Researcher: The target is an Alcaligenes protein containing the intracellular domain of the magnesium transporter MgtE, and the binder is a nanobody. Where do they meet?

Target sequence, possibly a single domain: MFRLNLFRSAPHNNALQDALRLAASRQRQGYLLELLQTHGAREFAYALNDLSGRTIENALSTLPTVERSQVLKHLSRRAKARLNDVEGFRYQPTHAVLTLPSFVM

Starting nanobody: QLQLVESGGGLVQAGGSLRLSCTASGRPSSMGWFRQGPGKEREFVALIYWNTGNTYYADSVKGRFTISRDNAKNTLYLQMNSLKSEDTAVYYCAARRLDYATLGPDIYWGKGTRVTVSS

Predicted starting complex, target first:
């Protein structure tokens, strides 16, 4: 399986962190939810802790309300501070129910 | 390439039970069961995420079927109770492995195992 070796400056920032960065930038809501369900809220938040406030905001804004709250609970204080500094930051509650992941043939 | 091998299908009387198994050649991110009845399209049955253990079921099987897994054996199970003639189908094991570079799931299918529920 292909793997990027762009993480030499932050070795704990591996494939999950890169996937979160890319998925957030492309607003891949379904994929972000899959990552959250695959890893759980703690590991998901831990991978966000070293990302920019903009990237954290993008990832969180696509999550339903319950999932977003679970991730926020585990974010570091420094990551929350960067998130709060994002121009125009307002995450909006959603009442979206987590749906089945797409298993495409 | 992830390979999936199902077992446990067979003939059973209505009201009976069967347990399906599916062994994966490597660790998935999630696994599930689909089925295809005679003259019907393939339909979702149940799904489990490997790390979290979270499960999802089609409405038609809730309360009757239980999906589970054994992490150490890379093995997925489907316990089917209170079987009905409508449950007659080929049951397919499916697995997902997330490809973090492409943001796409790699999806793998077993060959299927036949379940026949007689009246």
């Amino acid at each position: 399986m292909f793997r990027l070796n762009l993480f030499r400056s932050a070795p704990h920032n591996n494939a999950l962190q890169d996937a979160l960065r890319l998925a957030a930038s492309r607003q891949r809501q379904g994929y972000l939810l899959e990552l959250l369900q695959t890893h759980g809220a703690r590991e998901f938040a831990y991978a966000l802790n070293d990302l920019s406030g903009r990237t954290i905001e993008n990832a969180l804004s696509t999550l339903p309300t319950v999932e977003r709250s679970q991730v926020l609970k585990h974010l570091s204080r420094r990551a929350k501070a960067r998130l709060n500094d994002v121009e125009g930051f307002r995450y909006q509650p959603t009442h979206a129910v987590l749906t089945l992941p797409s298993f495409v043939m | 390439q992830l390979q999936l091998v199902e077992s446990g299908g067979g003939l059973v009387q209505a009201g009976g039970s069967l347990r399906l198994s599916c062994t994966a050649s490597g660790r998935p991110s999630s696994m599930g069961w689909f089925r295809q009845g005679p003259g019907k399209e393939r339909e979702f049955v149940a799904l489990i995420y490997w790390n979290t253990g979270n499960t999802y079921y089609a409405d038609s099987v809730k309360g009757r079927f239980t999906i589970s897994r054994d992490n150490a054996k890379n093995t997925l199970y489907l316990q089917m109770n209170s079987l009905k003639s409508e449950d007659t189908a080929v049951y397919y094991c499916a697995a997902r492995r997330l490809d973090y570079a492409t943001l796409g799931p790699d999806i793998y299918w077993g060959k299927g195992t036949r379940v026949t529920v007689s009246s």

Modeller: On a mostly helical surface, formed by target residues between Ala15 and Gly40 and a stretch near the C-terminus. Numbering is sequential along each chain, without an antibody scheme. Every structure and every effect of a change here is computed rather than measured.

Researcher: The first round changes binder tyrosine 56 to serine and alanine 95 to phenylalanine. Tyr56 rests against target Leu98 and Leu100, while Ala95 has no stable target contact. What happens?

Modeller: Predicted affinity rises sharply, and this becomes the parent sequence, the base for further changes. Neither new residue steadily touches the target, though binder Phe34 moves from target Phe103 to Val104. The contacts don't explain the gain, and neither change can be credited alone.

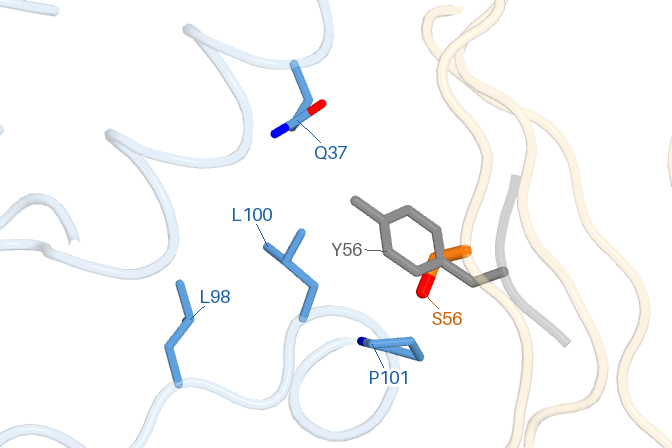
Tyrosine 56 to serine near target Leu98 and Leu100, with the old side chain gray, the new one orange and target residues blue. Dashes in these pictures mark polar contacts in a single prediction; the discussion ignores those that don't recur across predictions.

Researcher: Binder Arg96 forms a salt bridge with target Glu34 and touches Val104. What about arginine 96 to tyrosine?

Modeller: Computed binding goes down steeply. The tyrosine meets target Phe103, which probably cannot make up for the lost charge pair.

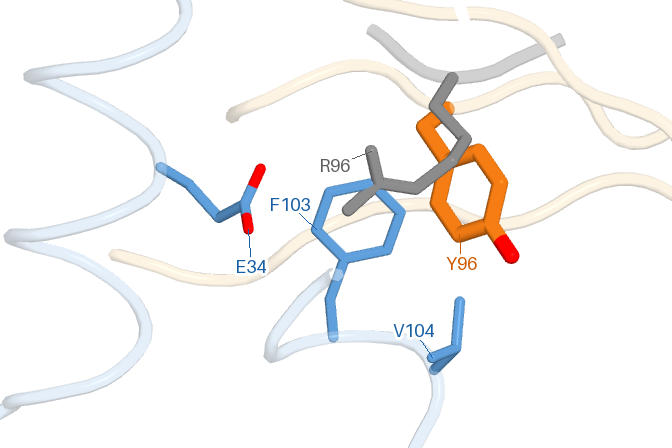
Arginine 96 to tyrosine, with target Glu34, Phe103 and Val104.

Researcher: And binder leucine 98 to glycine? The leucine lies against target Glu34, Leu35 and Thr38.

Modeller: Predicted affinity is far lower, and the nanobody cannot be placed reliably. Glycine likely leaves a gap and loosens the loop.

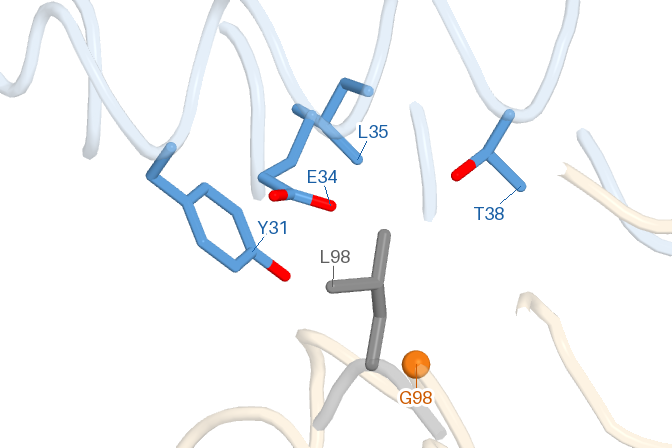
Leucine 98 to glycine, overlaid on the parent pose, with target Glu34, Leu35 and Thr38.

Researcher: Binder Leu103 nestles among target Ala19, Leu22, Ala23, Arg28 and Tyr31, and its backbone hydrogen-bonds to Arg28. How does leucine 103 to aspartate fare?

Modeller: It is predicted to bind much worse. Aspartate gains a salt bridge with target Arg28 but loses the leucine's contacts, suggesting that a charge suits this largely nonpolar patch poorly.

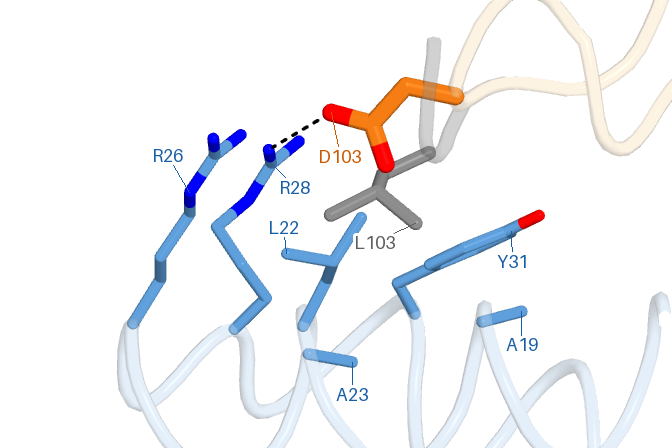
Leucine 103 to aspartate, with target Leu22, Arg28 and Tyr31.

Researcher: At the same patch, what does leucine 103 to proline do?

Modeller: Predicted affinity falls sharply, with no dependable binding arrangement. Proline lacks an amide hydrogen and restricts the backbone, so it may distort the loop.

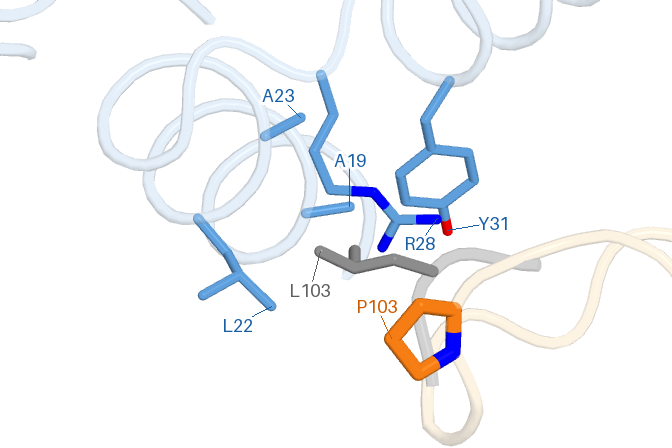
Leucine 103 to proline, with target Ala19, Leu22 and Arg28.

Researcher: And a larger side chain there, leucine 103 to tyrosine?

Modeller: Computed binding goes down a long way. Tyrosine hydrogen-bonds to target Arg26 and keeps some packing, but loses Ala19, Ala23 and the backbone bond to Arg28. The ring is probably too bulky to sit where leucine does.

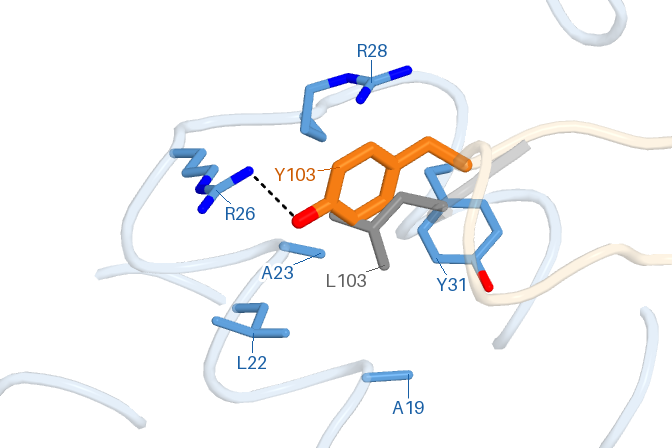
Leucine 103 to tyrosine, with target Leu22, Arg26, Arg28 and Tyr31.

Researcher: This round pairs binder leucine 98 to lysine with leucine 103 to asparagine, at the contacts around target Leu35 and Leu22 respectively. What follows?

Modeller: Predicted affinity is much lower, and the nanobody's placement is uncertain. Polar groups probably suit these contacts poorly, though their effects cannot be separated.

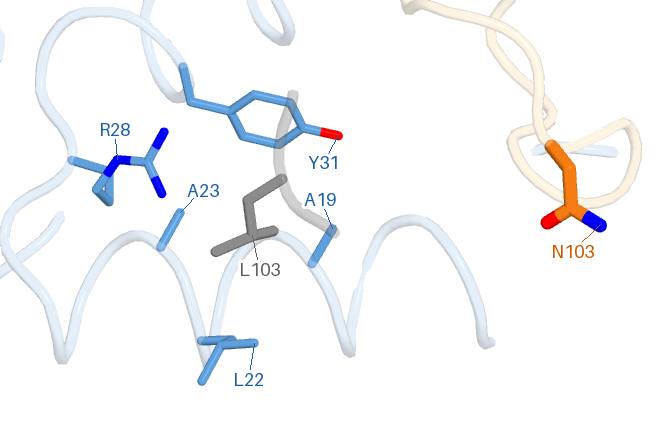
Leucine 103 to asparagine, overlaid on the parent pose, with target Ala19, Leu22 and Tyr31.

Researcher: What about binder asparagine 54 to serine with leucine 103 to valine? Asn54 hydrogen-bonds to target Gln37, and Leu103 fills its nonpolar patch.

Modeller: The pair is predicted to bind worse. Ser54 only grazes target Gln37, while Val103 keeps the leucine's contacts except the packing against Arg28. The nanobody shifts, and its Tyr49 loses a hydrogen bond to target Glu34. Either shorter side chain could be responsible.

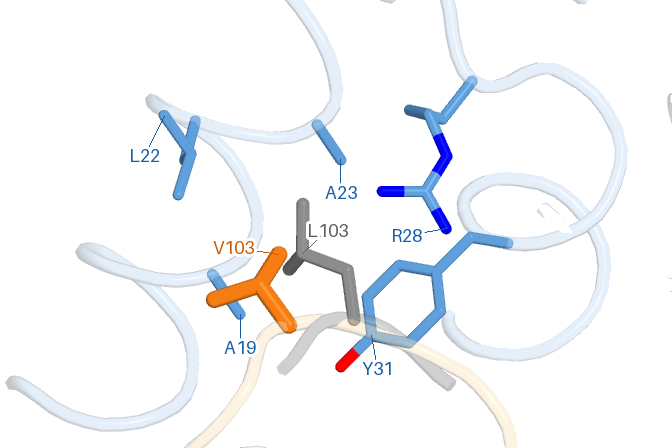
Leucine 103 to valine, with target Ala19, Leu22, Ala23 and Tyr31.

Researcher: Binder Tyr49 has that bond to target Glu34 and also touches Gln37. Binder Tyr100 covers target Ala15, Leu16, Ala19 and Leu35 and hydrogen-bonds to His39. What of tyrosine 49 to threonine with tyrosine 100 to isoleucine?

Modeller: Predicted affinity falls steeply, and no trustworthy complex emerges. Losing either ring could remove important packing.

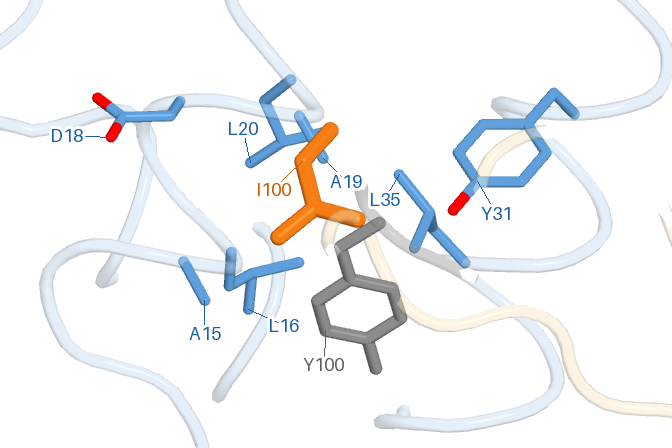
Tyrosine 100 to isoleucine, overlaid on the parent pose, with target Ala15, Leu16, Ala19 and Leu35.

Researcher: And binder tyrosine 49 to arginine alone, at its contact with target Glu34 and Gln37?

Modeller: It is predicted to bind far worse, with no well-defined placement. Despite the nearby negative charge, flexible arginine apparently cannot stand in for the ring.

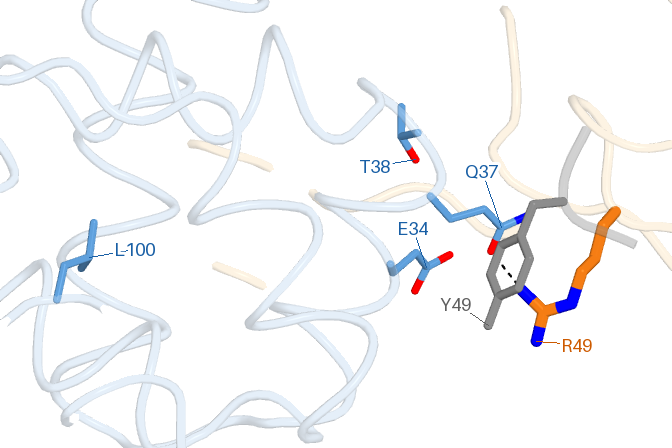
Tyrosine 49 to arginine, with target Glu34 and Gln37.

Researcher: Tyrosine 49 to phenylalanine removes the hydroxyl from that same contact. Does it matter?

Modeller: Predicted affinity is about the same, so the parent sequence keeps tyrosine. Phenylalanine loses the hydrogen bond but touches target Glu34, Gln37, Thr38 and Leu100. The ring seems to matter more than the hydroxyl.

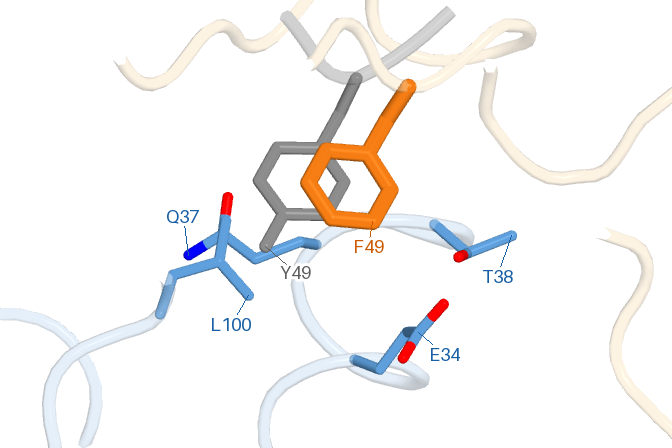
Tyrosine 49 to phenylalanine, with target Glu34, Gln37, Thr38 and Leu100.

Researcher: Binder Thr52 hydrogen-bonds to the backbone of target Gln37 and touches His39. What if threonine 52 to asparagine accompanies arginine 96 to tyrosine, at the salt bridge?

Modeller: Computed binding goes down sharply, leaving the geometry unresolved. The Arg96 change is very costly alone and may be explanation enough, so this says little about Asn52.

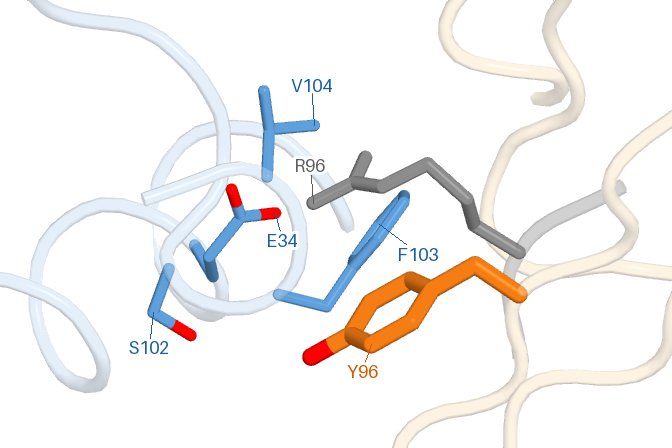
Arginine 96 to tyrosine, with target Glu34, Ser102, Phe103 and Val104.

Researcher: Binder Pro105 has no lasting contact with the target. What does proline 105 to valine do?

Modeller: Predicted affinity is much higher, and the change joins the parent sequence. Valine only brushes target Glu34, while binder Leu98 gains contact with target Tyr31. Removing proline may let the loop settle better, but direct contacts explain little.

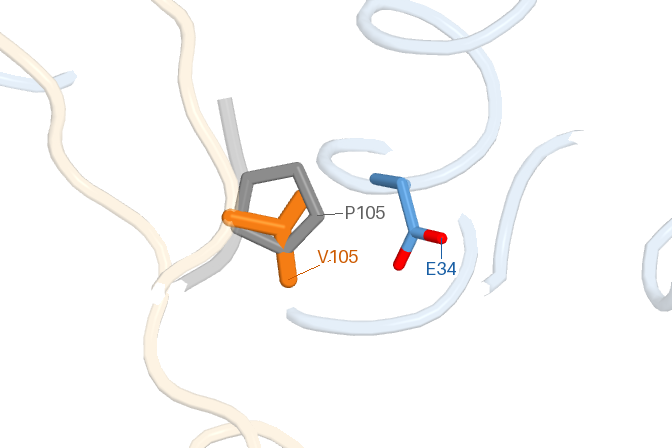
Proline 105 to valine, with target Glu34.

Researcher: What about binder asparagine 54 to serine with glycine 104 to isoleucine? Asn54 bonds to target Gln37, and Gly104 skims target Tyr31.

Modeller: Computed binding is essentially unchanged, and neither change is kept. Serine retains the hydrogen bond here, and isoleucine makes the same marginal contact as glycine, so both positions appear to have some latitude.

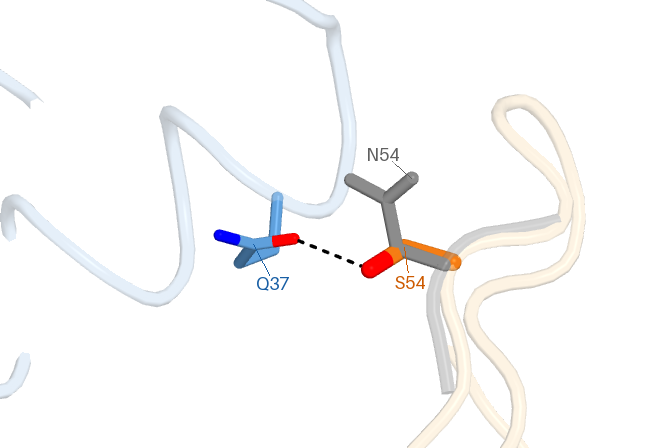
Asparagine 54 to serine, with target Gln37.

Researcher: And binder threonine 52 to arginine, where threonine meets target Gln37 and His39?

Modeller: Predicted affinity holds roughly level, and the parent sequence stays. Arginine preserves both contacts and also reaches target Gly40, suggesting there is room for a longer side chain.

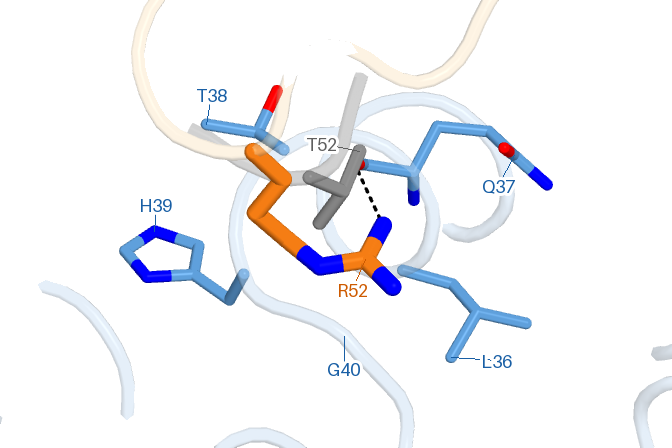
Threonine 52 to arginine, with target Gln37, His39 and Gly40.

Researcher: In this parent sequence, binder Arg96 keeps its earlier contacts and also hydrogen-bonds to the backbone of target Val104. How does arginine 96 to tyrosine fare here?

Modeller: Predicted affinity falls, though less steeply than before. Tyrosine again lies against target Phe103, and the missing salt bridge remains the likely cost.

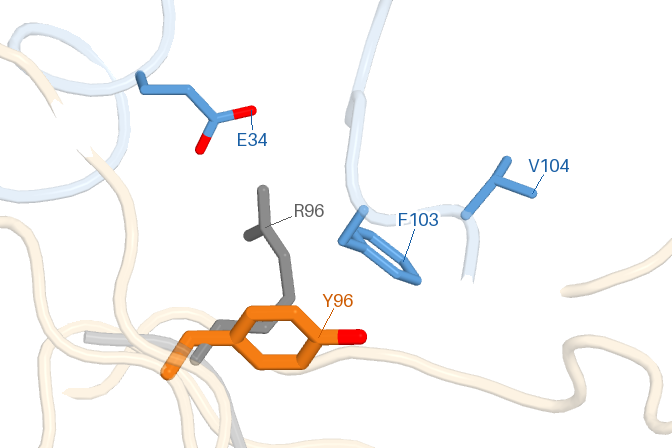
Arginine 96 to tyrosine, with target Glu34, Phe103 and Val104.

Researcher: What about binder tyrosine 100 to serine with leucine 103 to isoleucine? The old residues cover adjoining patches that share target Ala19.

Modeller: The pair is predicted to bind worse. Ser100 makes a backbone hydrogen bond to target Tyr31 but loses the ring's packing and the His39 bond. Ile103 keeps most contacts, trading target Ala19 for Arg26. The lost ring is a plausible cause, but neither change is isolated.

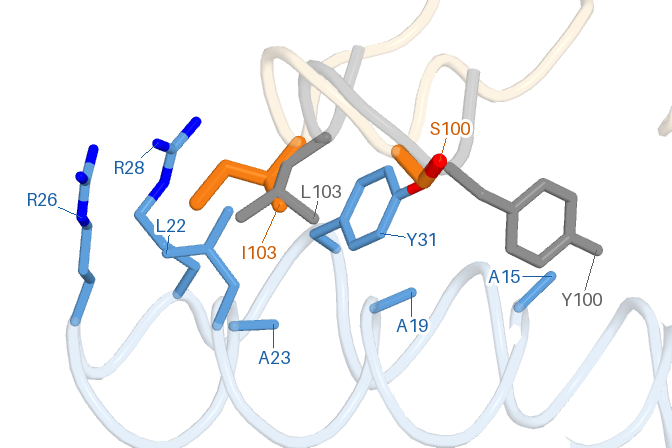
Tyrosine 100 to serine and leucine 103 to isoleucine, with target Ala15, Ala19, Leu22 and Tyr31.

Researcher: Which design comes out best overall?

Modeller: The one carrying tyrosine 56 to serine, alanine 95 to phenylalanine and proline 105 to valine. It is predicted to bind far better than the start, with a confidently modelled interface in which binder Ser56 now touches target Leu100.

Its sequence: QLQLVESGGGLVQAGGSLRLSCTASGRPSSMGWFRQGPGKEREFVALIYWNTGNTSYADSVKGRFTISRDNAKNTLYLQMNSLKSEDTAVYYCAFRRLDYATLGVDIYWGKGTRVTVSS

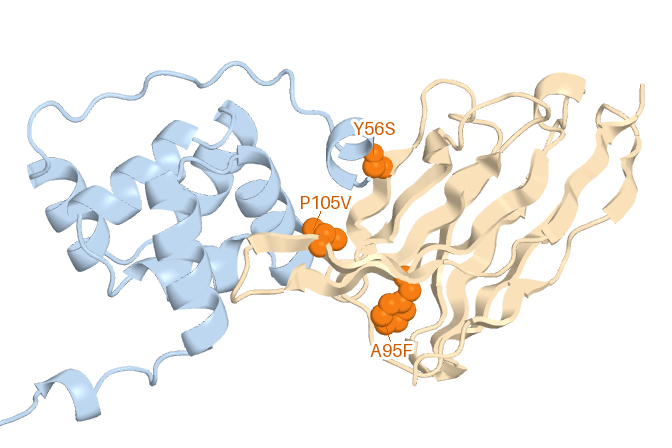
The final complex, with the target pale blue, the binder pale orange and side chains that differ from the start as orange spheres.

Researcher: So what does this target want from a binder?

Modeller: The predictions favor a loop that covers the target's helical surface with nonpolar side chains: leucine at binder position 103 around target Leu22, leucine at 98 against target Leu35, and probably tyrosine at 100, which changes only alongside other residues. At target Glu34, they favor arginine at binder position 96 and an aromatic ring at 49. Binder positions 52 and 54 tolerate alternatives that keep their hydrogen bonds to target Gln37.

They disfavor losing the salt bridge, stripping binder position 98 to glycine, putting arginine at 49, or placing aspartate, proline or a bulky ring at 103. The predicted gains come from outside these anchors, with Ser56 and Phe95 together and with Val105, which argues for preserving the central contacts and varying the positions around them.